The starting design is a nanobody, a single antibody domain, set against an acyl carrier protein from Bacteroidia.

Target sequence: MITLNEFVAKFASEFDETPVEKFTPSTVYKELDEWGSLTALSIISMIDEEFDKFLTGADLRSVSTIEELYGLIQTK

Starting nanobody, numbered sequentially along the chain: QVQLVESGGGLVQPGGSLRLSCAASGFTFEDYNMNWYRQVPGQGLEWVTSILPGGLTIYADSVKGRFTVSRDNPKSTVSLQMNSLKPEDTGVYYCMARDIESASTEHWGQGTQVTVSS

A model of the two together, with the target as the first chain:
Amino acid sequence: MITLNEFVAKFASEFDETPVEKFTPSTVYKELDEWGSLTALSIISMIDEEFDKFLTGADLRSVSTIEELYGLIQTK
Amino acid sequence: QVQLVESGGGLVQPGGSLRLSCAASGFTFEDYNMNWYRQVPGQGLEWVTSILPGGLTIYADSVKGRFTVSRDNPKSTVSLQMNSLKPEDTGVYYCMARDIESASTEHWGQGTQVTVSS
């Protein structure tokens, strides 16, 4: 299982336009300017690759911060 | 008017237990993610746990297995059962409500002090 800090880094790597320093465990990812359907799909794909778990758009909308998402993944 | 009021803090010995409560008013409680945060001395604000509208719970690694969050939607309350308390759990515990649809909308309580010490 990758650590929270490793997950934050992998989350950040799915973004092309957003500076890496904007990504912390407490980042409210739904409020990032680059957040949208394409980045949401990239995050779902990354989680599938890294954790072998299938999250939905509804799952991503149900929590707000990167650390909450990390916690949600552990419940699937 | 939105209010969140925490209670149940106190002084407890290591290995002991406390149960925190948060009474909410002024918003549609059942539609919000309810959260516990803590301010630990010498550290920033730390996320502890969340409970989603449907009852799903998620925990920070540092408290998983020791803390249990629950909500009572009819009573507009959220509770945090803290077991096997450690000195590093010492801090001011805040209840926070976050709107799922507008994630920037946060409502915070004033906090309740938890002290774990011999």
């Amino acid at each position: 299982m990758i650590t929270l800090n490793e997950f934050v880094a992998k989350f950040a790597s799915e973004f092309d336009e957003t500076p890496v320093e904007k990504f912390t465990p407490s980042t409210v990812y739904k409020e990032l300017d680059e957040w949208g359907s394409l980045t949401a799909l990239s995050i779902i794909s990354m989680i599938d690759e890294e954790f072998d778990k299938f999250l939905t758009g509804a799952d991503l909308r149900s929590v707000s911060t990167i650390e909450e998402l990390y916690g949600l993944i552990q419940t699937k | 008017q939105v209010q969140l009021v925490e209670s149940g803090g106190g002084l407890v010995q290591p290995g002991g237990s406390l149960r925190l409560s948060c009474a909410a008013s002024g918003f549609t409680f059942e539609d919000y993610n309810m959260n516990w945060y803590r301010q630990v001395p010498g550290q920033g604000l730390e996320w502890v746990t969340s409970i989603l509208p449907g009852g799903l719970t998620i925990y920070a690694d540092s408290v998983k297995g020791r803390f249990t969050v629950s909500r009572d939607n009819p009573k507009s309350t959220v509770s945090l059962q803290m077991n096997s308390l450690k000195p590093e759990d010492t801090g001011v515990y805040y209840c926070m409500a976050r709107d799922i649809e507008s994630a920037s909308t946060e409502h915070w309580g004033q906090g309740t002090q938890v002290t774990v010490s011999s």

All structures and binding effects here are model predictions, and experiments might show otherwise.

The binder's framework residue W47 rests on E67 and E68 of a target helix. From CDR2, I58 lies against target E68, G71 and L72, L56 against T75, and L52 against V63 in the preceding loop. N33 in CDR1 hydrogen-bonds to the backbone of target S62. In CDR3, R98 leans on target S64, and the I100 backbone hydrogen-bonds to target K30. Each trial is built on and compared with the reference, the best design so far.

Problem 1. Binder L56, R98 and I100 meet target T75, S64 and K30, respectively. Judge the L56I, R98N, I100V variant: does predicted binding drop?

Solution. Yes, it drops sharply, and the model finds no convincing placement. Asparagine may be too short to replace arginine against the target loop, but three simultaneous substitutions leave the cause open.

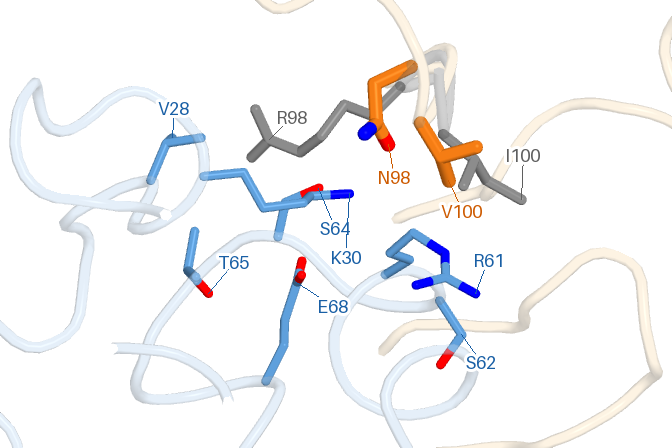
R98N and I100V near target K30, S62 and S64, overlaid on the earlier pose, with old side chains gray, new ones orange and target residues blue. In every panel, a dashed line is a polar contact in that particular model; the text counts only contacts that most of the models share.

Problem 2. Binder S50 and S104 graze target E68 and E31, while R98 rests on S64. Is it true that S50N, R98S and S104R would leave binding unaffected?

Solution. No, predicted binding would fall steeply, with no reliable pose. Losing R98 is common to both trials so far, which makes it a suspect.

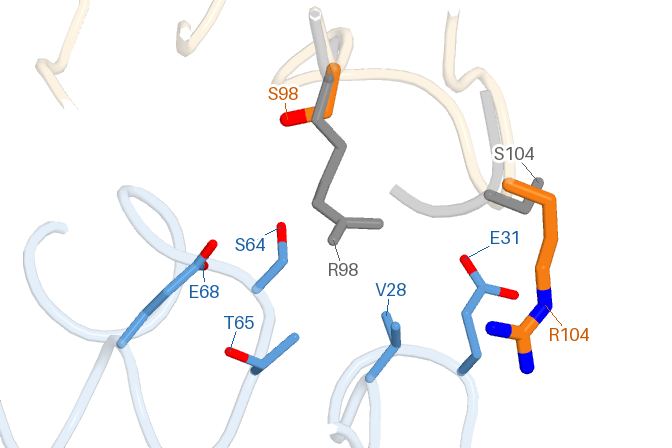
R98S and S104R near target E31 and S64, overlaid on the earlier pose.

Problem 3. In CDR3, S102 has no steady partner, and A103 only brushes target V28, K30, E31 and S64. Does the S102R, A103P variant represent an improvement?

Solution. Yes, a predicted improvement, and it becomes the reference. P103 now nestles against target V28, K30 and E31, while R102 makes no lasting contact. Proline's ring plausibly adds contact surface and stiffens the loop, though arginine may also contribute.

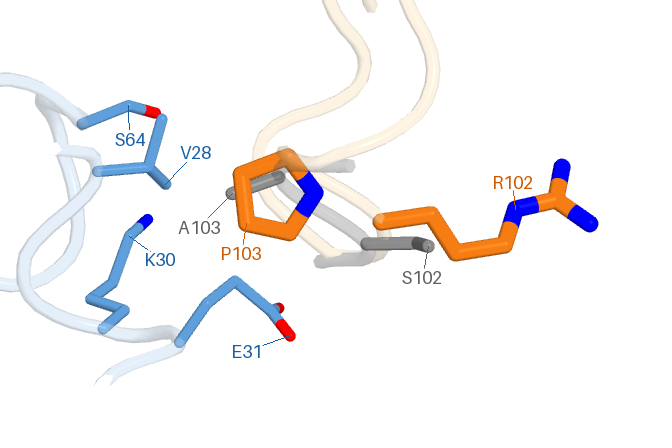
A103P and S102R beside target V28, K30 and E31.

Problem 4. Binder L52 lies on target S62 and V63, and I58 on E68, G71 and L72. If the binder carried L52Q and I58P, would binding get stronger?

Solution. No, it is predicted to weaken greatly, and the placement becomes uncertain. Glutamine brings a polar group to a hydrophobic contact, and proline may distort the binder's strand.

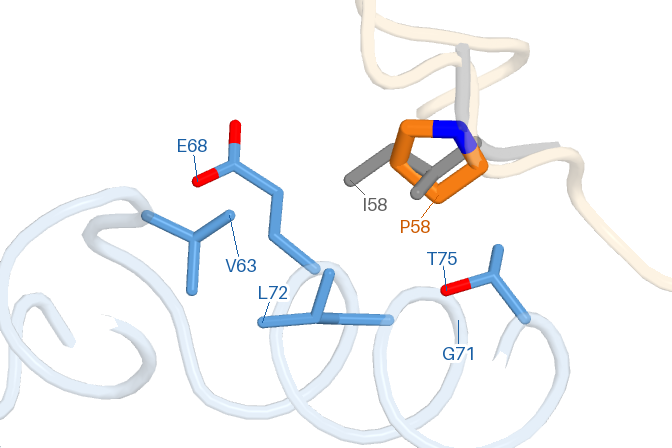
I58P near target E68, G71 and L72, overlaid on the earlier pose.

Problem 5. Binder N35 skims target E68, and R98 sits against S64. Would you keep the N35H, R98S variant or drop it?

Solution. Drop it; predicted binding suffers badly, and no dependable complex emerges. Serine cannot match arginine's reach, although the bulkier histidine could also be responsible.

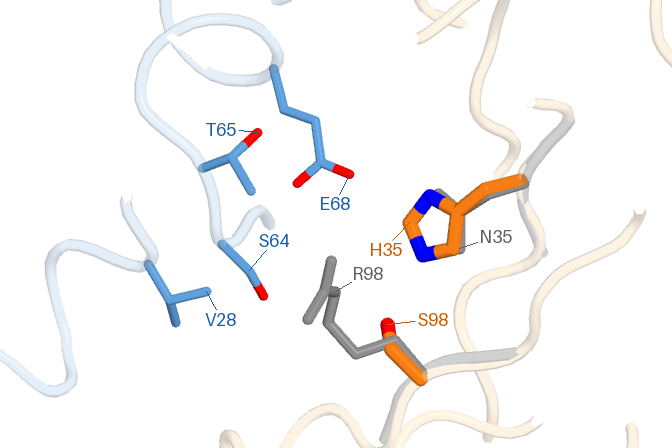
R98S and N35H near target S64 and E68, overlaid on the earlier pose.

Problem 6. Binder G54 has no stable contact, while I100 touches target S62 and bonds to K30 through its backbone. Judge the G54S, I100P variant: does predicted binding drop?

Solution. No, it climbs, and both substitutions enter the reference. P100 keeps the K30 bond but gives up the S62 contact, and S54 finds no partner. Both substitutions restrict backbone freedom, so the loops may pay less to adopt their bound shape.

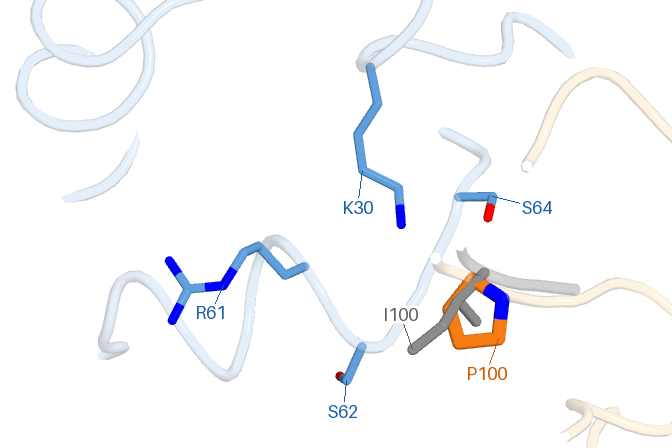
I100P near target K30 and S62.

Problem 7. Binder L52 covers target V63, and I58 covers E68, G71 and L72. Is it true that L52P and I58P would leave binding unaffected?

Solution. No, modelled binding would plunge. P52 meets target S62 instead, and P58 adds V63 to that position's contacts, but binder P100 and P103 both lose K30. Prolines here may reshape CDR2 enough to unseat CDR3.

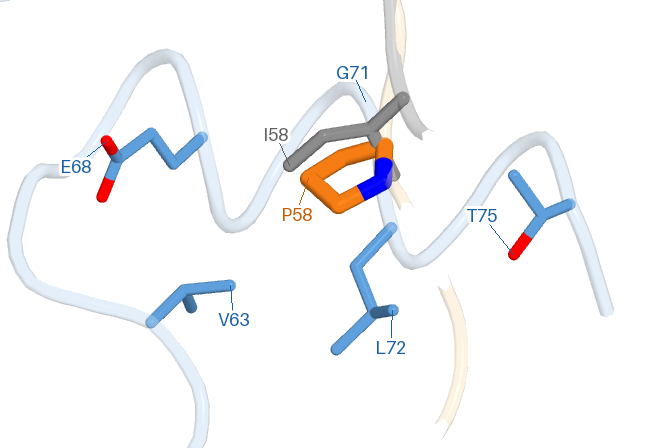
I58P against target V63, E68, G71 and L72.

Problem 8. Binder N35 lightly touches target E68, and the P100 backbone bonds to K30. Does the N35M, P100R variant represent an improvement?

Solution. No, a predicted regression. M35 still only grazes target E68, while R100 keeps the K30 bond and adds contact with S62. The contacts do not explain the loss; giving up proline's rigidity might.

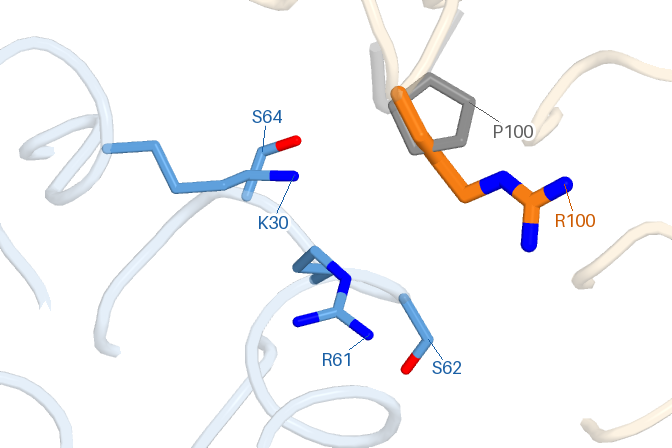
P100R near target K30 and S62.

Problem 9. The binder's E30 and E106 have no steady hold on the target. If it carried E30T and E106K, would binding get stronger?

Solution. No, it is expected to weaken instead. Neither new residue engages the target, though binder S104 trades its packing on target E31 for a backbone hydrogen bond. Any effect is probably indirect, through charge or loop shape.

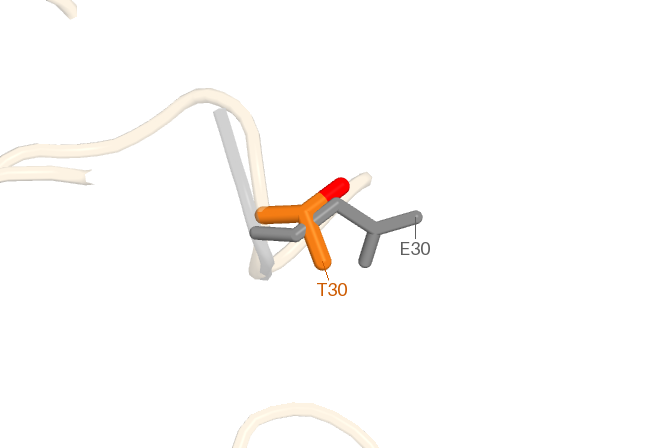
E30T on the binder, with no target residue close enough to draw.

Problem 10. Binder T57 brushes target T75, and P103 fits against V28, K30 and E31. Would you keep the T57D, P103I variant or drop it?

Solution. Drop it; computed binding suffers. Both positions keep their contacts, but binder S104 comes off target E31. Isoleucine may cover the same patch without holding the loop as proline does, though the new aspartate could share the blame.

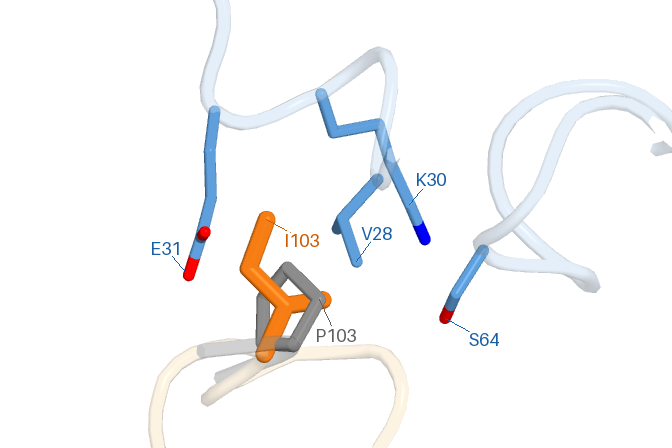
P103I against target V28, K30 and E31.

Problem 11. Binder L52 rests on target V63, and I58 on E68, G71 and L72. Judge the L52I, I58M variant: does predicted binding drop?

Solution. Yes, and by a lot. I52 only skims target S62 and V63, M58 exchanges E68 for V63, and binder L56 picks up L72. Both replacements are hydrophobic, so side-chain shape seems to matter too.

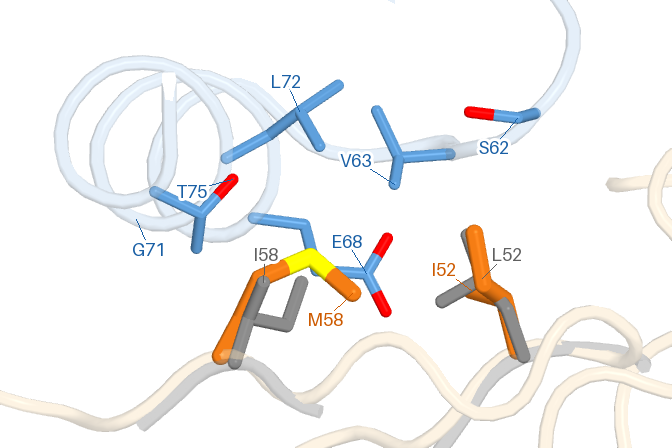
I58M and L52I around target V63, E68, G71 and L72.

Problem 12. Binder N35 grazes target E68, R98 meets S64, and P103 lies on V28, K30 and E31. Is it true that N35Q, R98Y and P103A would leave binding unaffected?

Solution. No, predicted binding would fall heavily. Q35 hydrogen-bonds to target E68, and Y98 to K30 while retaining S64. But the binder shifts: A103 loses steady contact, L52 leaves target V63, and S104 leaves E31. The new bonds apparently cannot repay the lost packing.

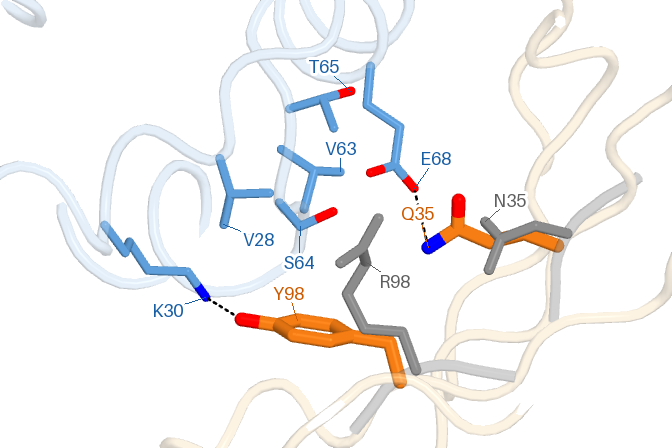
R98Y and N35Q near target K30, S64 and E68.

Problem 13. Binder D31 and P53 lack steady contacts, and T57 just reaches target T75. Does the D31E, P53T, T57G variant represent an improvement?

Solution. Yes, the prediction improves, and all three join the reference. Contacts at these positions are unchanged and offer no explanation. Perhaps removing a proline and adding a glycine lets CDR2 settle better.

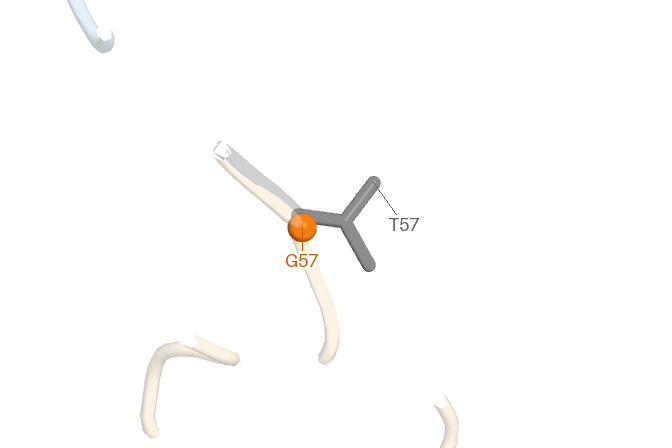
T57G, with no target residue close enough to draw.

Problem 14. Binder S50 now hydrogen-bonds to target E68, and L52 leans on V63. If the binder carried S50F and L52Q, would binding get stronger?

Solution. No, it is predicted to become much weaker. F50 presses on target V63 and E68 but cannot make serine's bond, and binder I58 loses E68. Q52 swaps V63 for hydrogen bonds to target S62 and its backbone. The large ring may crowd the site, and polar bonds may be poor substitutes for leucine's packing.

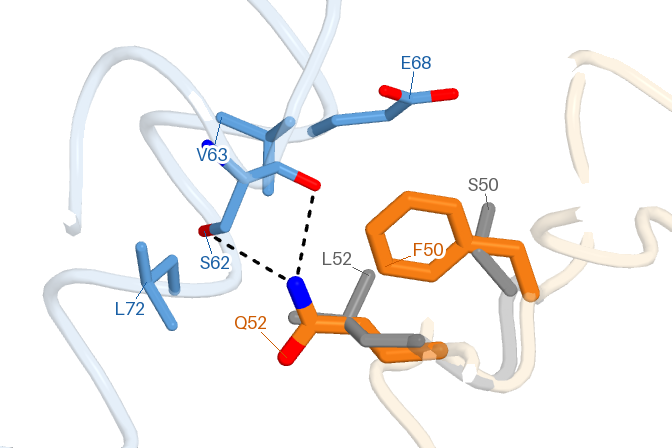
L52Q and S50F near target S62, V63 and E68.

Problem 15. Binder I58 spans target E68, G71 and L72, and R98 touches S64. Would you keep the I58N, R98N variant or drop it?

Solution. Drop it; predicted binding suffers severely, with no trustworthy pose. Asparagine probably offers too little hydrophobic surface at 58 and too little length at 98, though their effects cannot be separated.

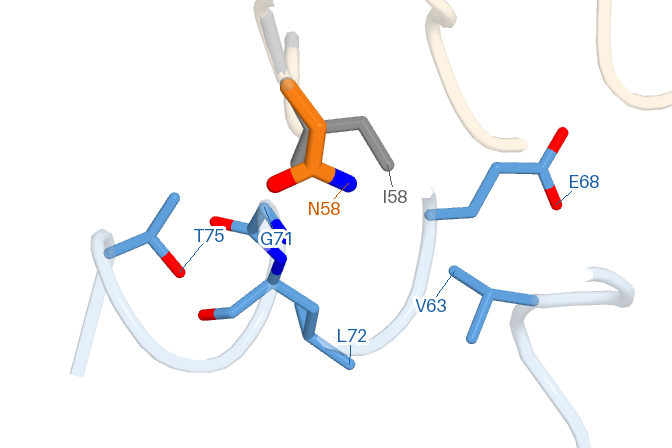
I58N near target E68, G71 and L72, overlaid on the earlier pose.

Problem 16. Neither E30 nor T105 of the binder contacts the target consistently. Judge the E30T, T105D variant: does predicted binding drop?

Solution. No, it holds about steady, and the reference stays. Neither replacement gains a partner. This hints that E106K caused the loss in trial 9, although the surrounding sequence differs.

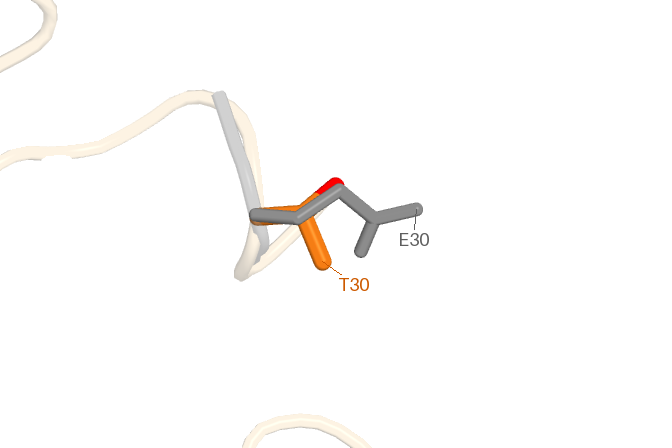
E30T on the binder, with no target residue near enough to show.

Problem 17. Binder P103 sits on target V28, K30 and E31, and S104 also on E31. Is it true that P103K and S104T would leave binding unaffected?

Solution. No, modelled binding would decline steeply. K103 ends up grazing target D52 and K53, T104 has no steady partner, and binder I58 loses L72. Lysine may be unwelcome beside target K30, and it also removes proline's constraint.

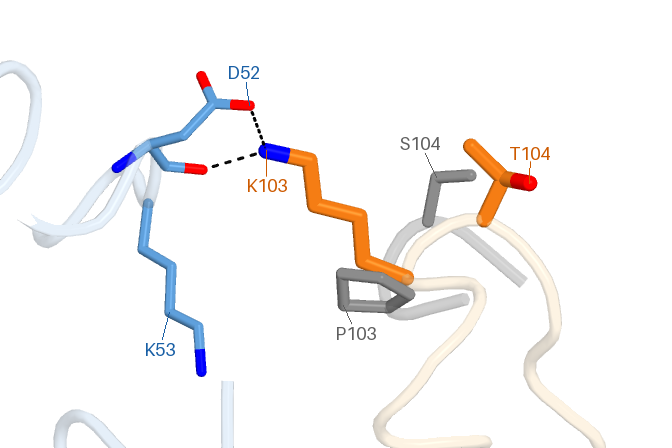
P103K and S104T near target D52 and K53, with the old binder overlaid on the new pose.

Problem 18. Binder R98 rests on target S64, and P103 on V28, K30 and E31. Does the R98I, P103V variant represent an improvement?

Solution. No, a large predicted regression. I98 scarcely reaches target S64. V103 keeps proline's contacts, but binder S104 loses E31, as it did alongside isoleucine and alanine at 103. This suggests that proline helps position its neighbor.

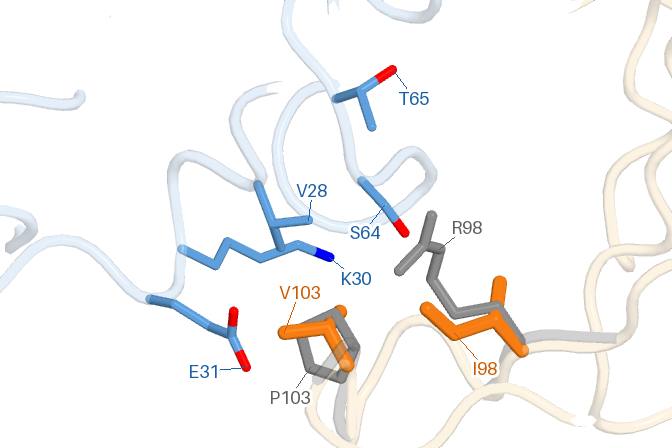
P103V and R98I near target V28, K30, E31 and S64.

The best design comes from trial 13 and carries D31E, P53T, G54S, T57G, I100P, S102R and A103P. It is predicted to bind far better than the start, with a confidently modelled interface.

Final sequence: QVQLVESGGGLVQPGGSLRLSCAASGFTFEEYNMNWYRQVPGQGLEWVTSILTSGLGIYADSVKGRFTVSRDNPKSTVSLQMNSLKPEDTGVYYCMARDPERPSTEHWGQGTQVTVSS

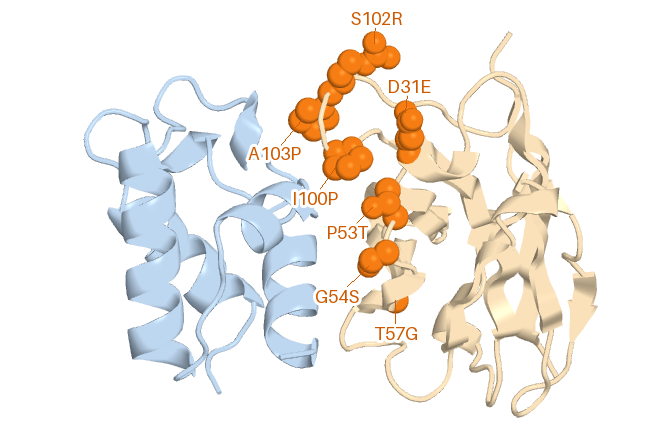
The final complex, with the target pale blue, the binder pale orange and side chains that differ from the start as orange spheres.

What does this target want? Along its V63 and its E67 to T75 helix, the predictions favor closely fitted hydrophobic binder residues: W47, L52, L56 and I58. Beside them, small polar S50 bonds to target E68, and N33 to the S62 backbone. W47 and N33 are never varied, so only their contacts speak for them.

In CDR3, the predictions favor the long R98 against target S64, P100 with its backbone bond to K30, and P103 on V28, K30 and E31, with S104 alongside. They disfavor replacing R98 or those prolines, adding bulk at 50, and putting polar residues, prolines or even differently shaped hydrophobic residues at 52 and 58. Because substitutions always come in groups, each preference is an inference, but preserved packing and loop shape appear to count for more than extra hydrogen bonds.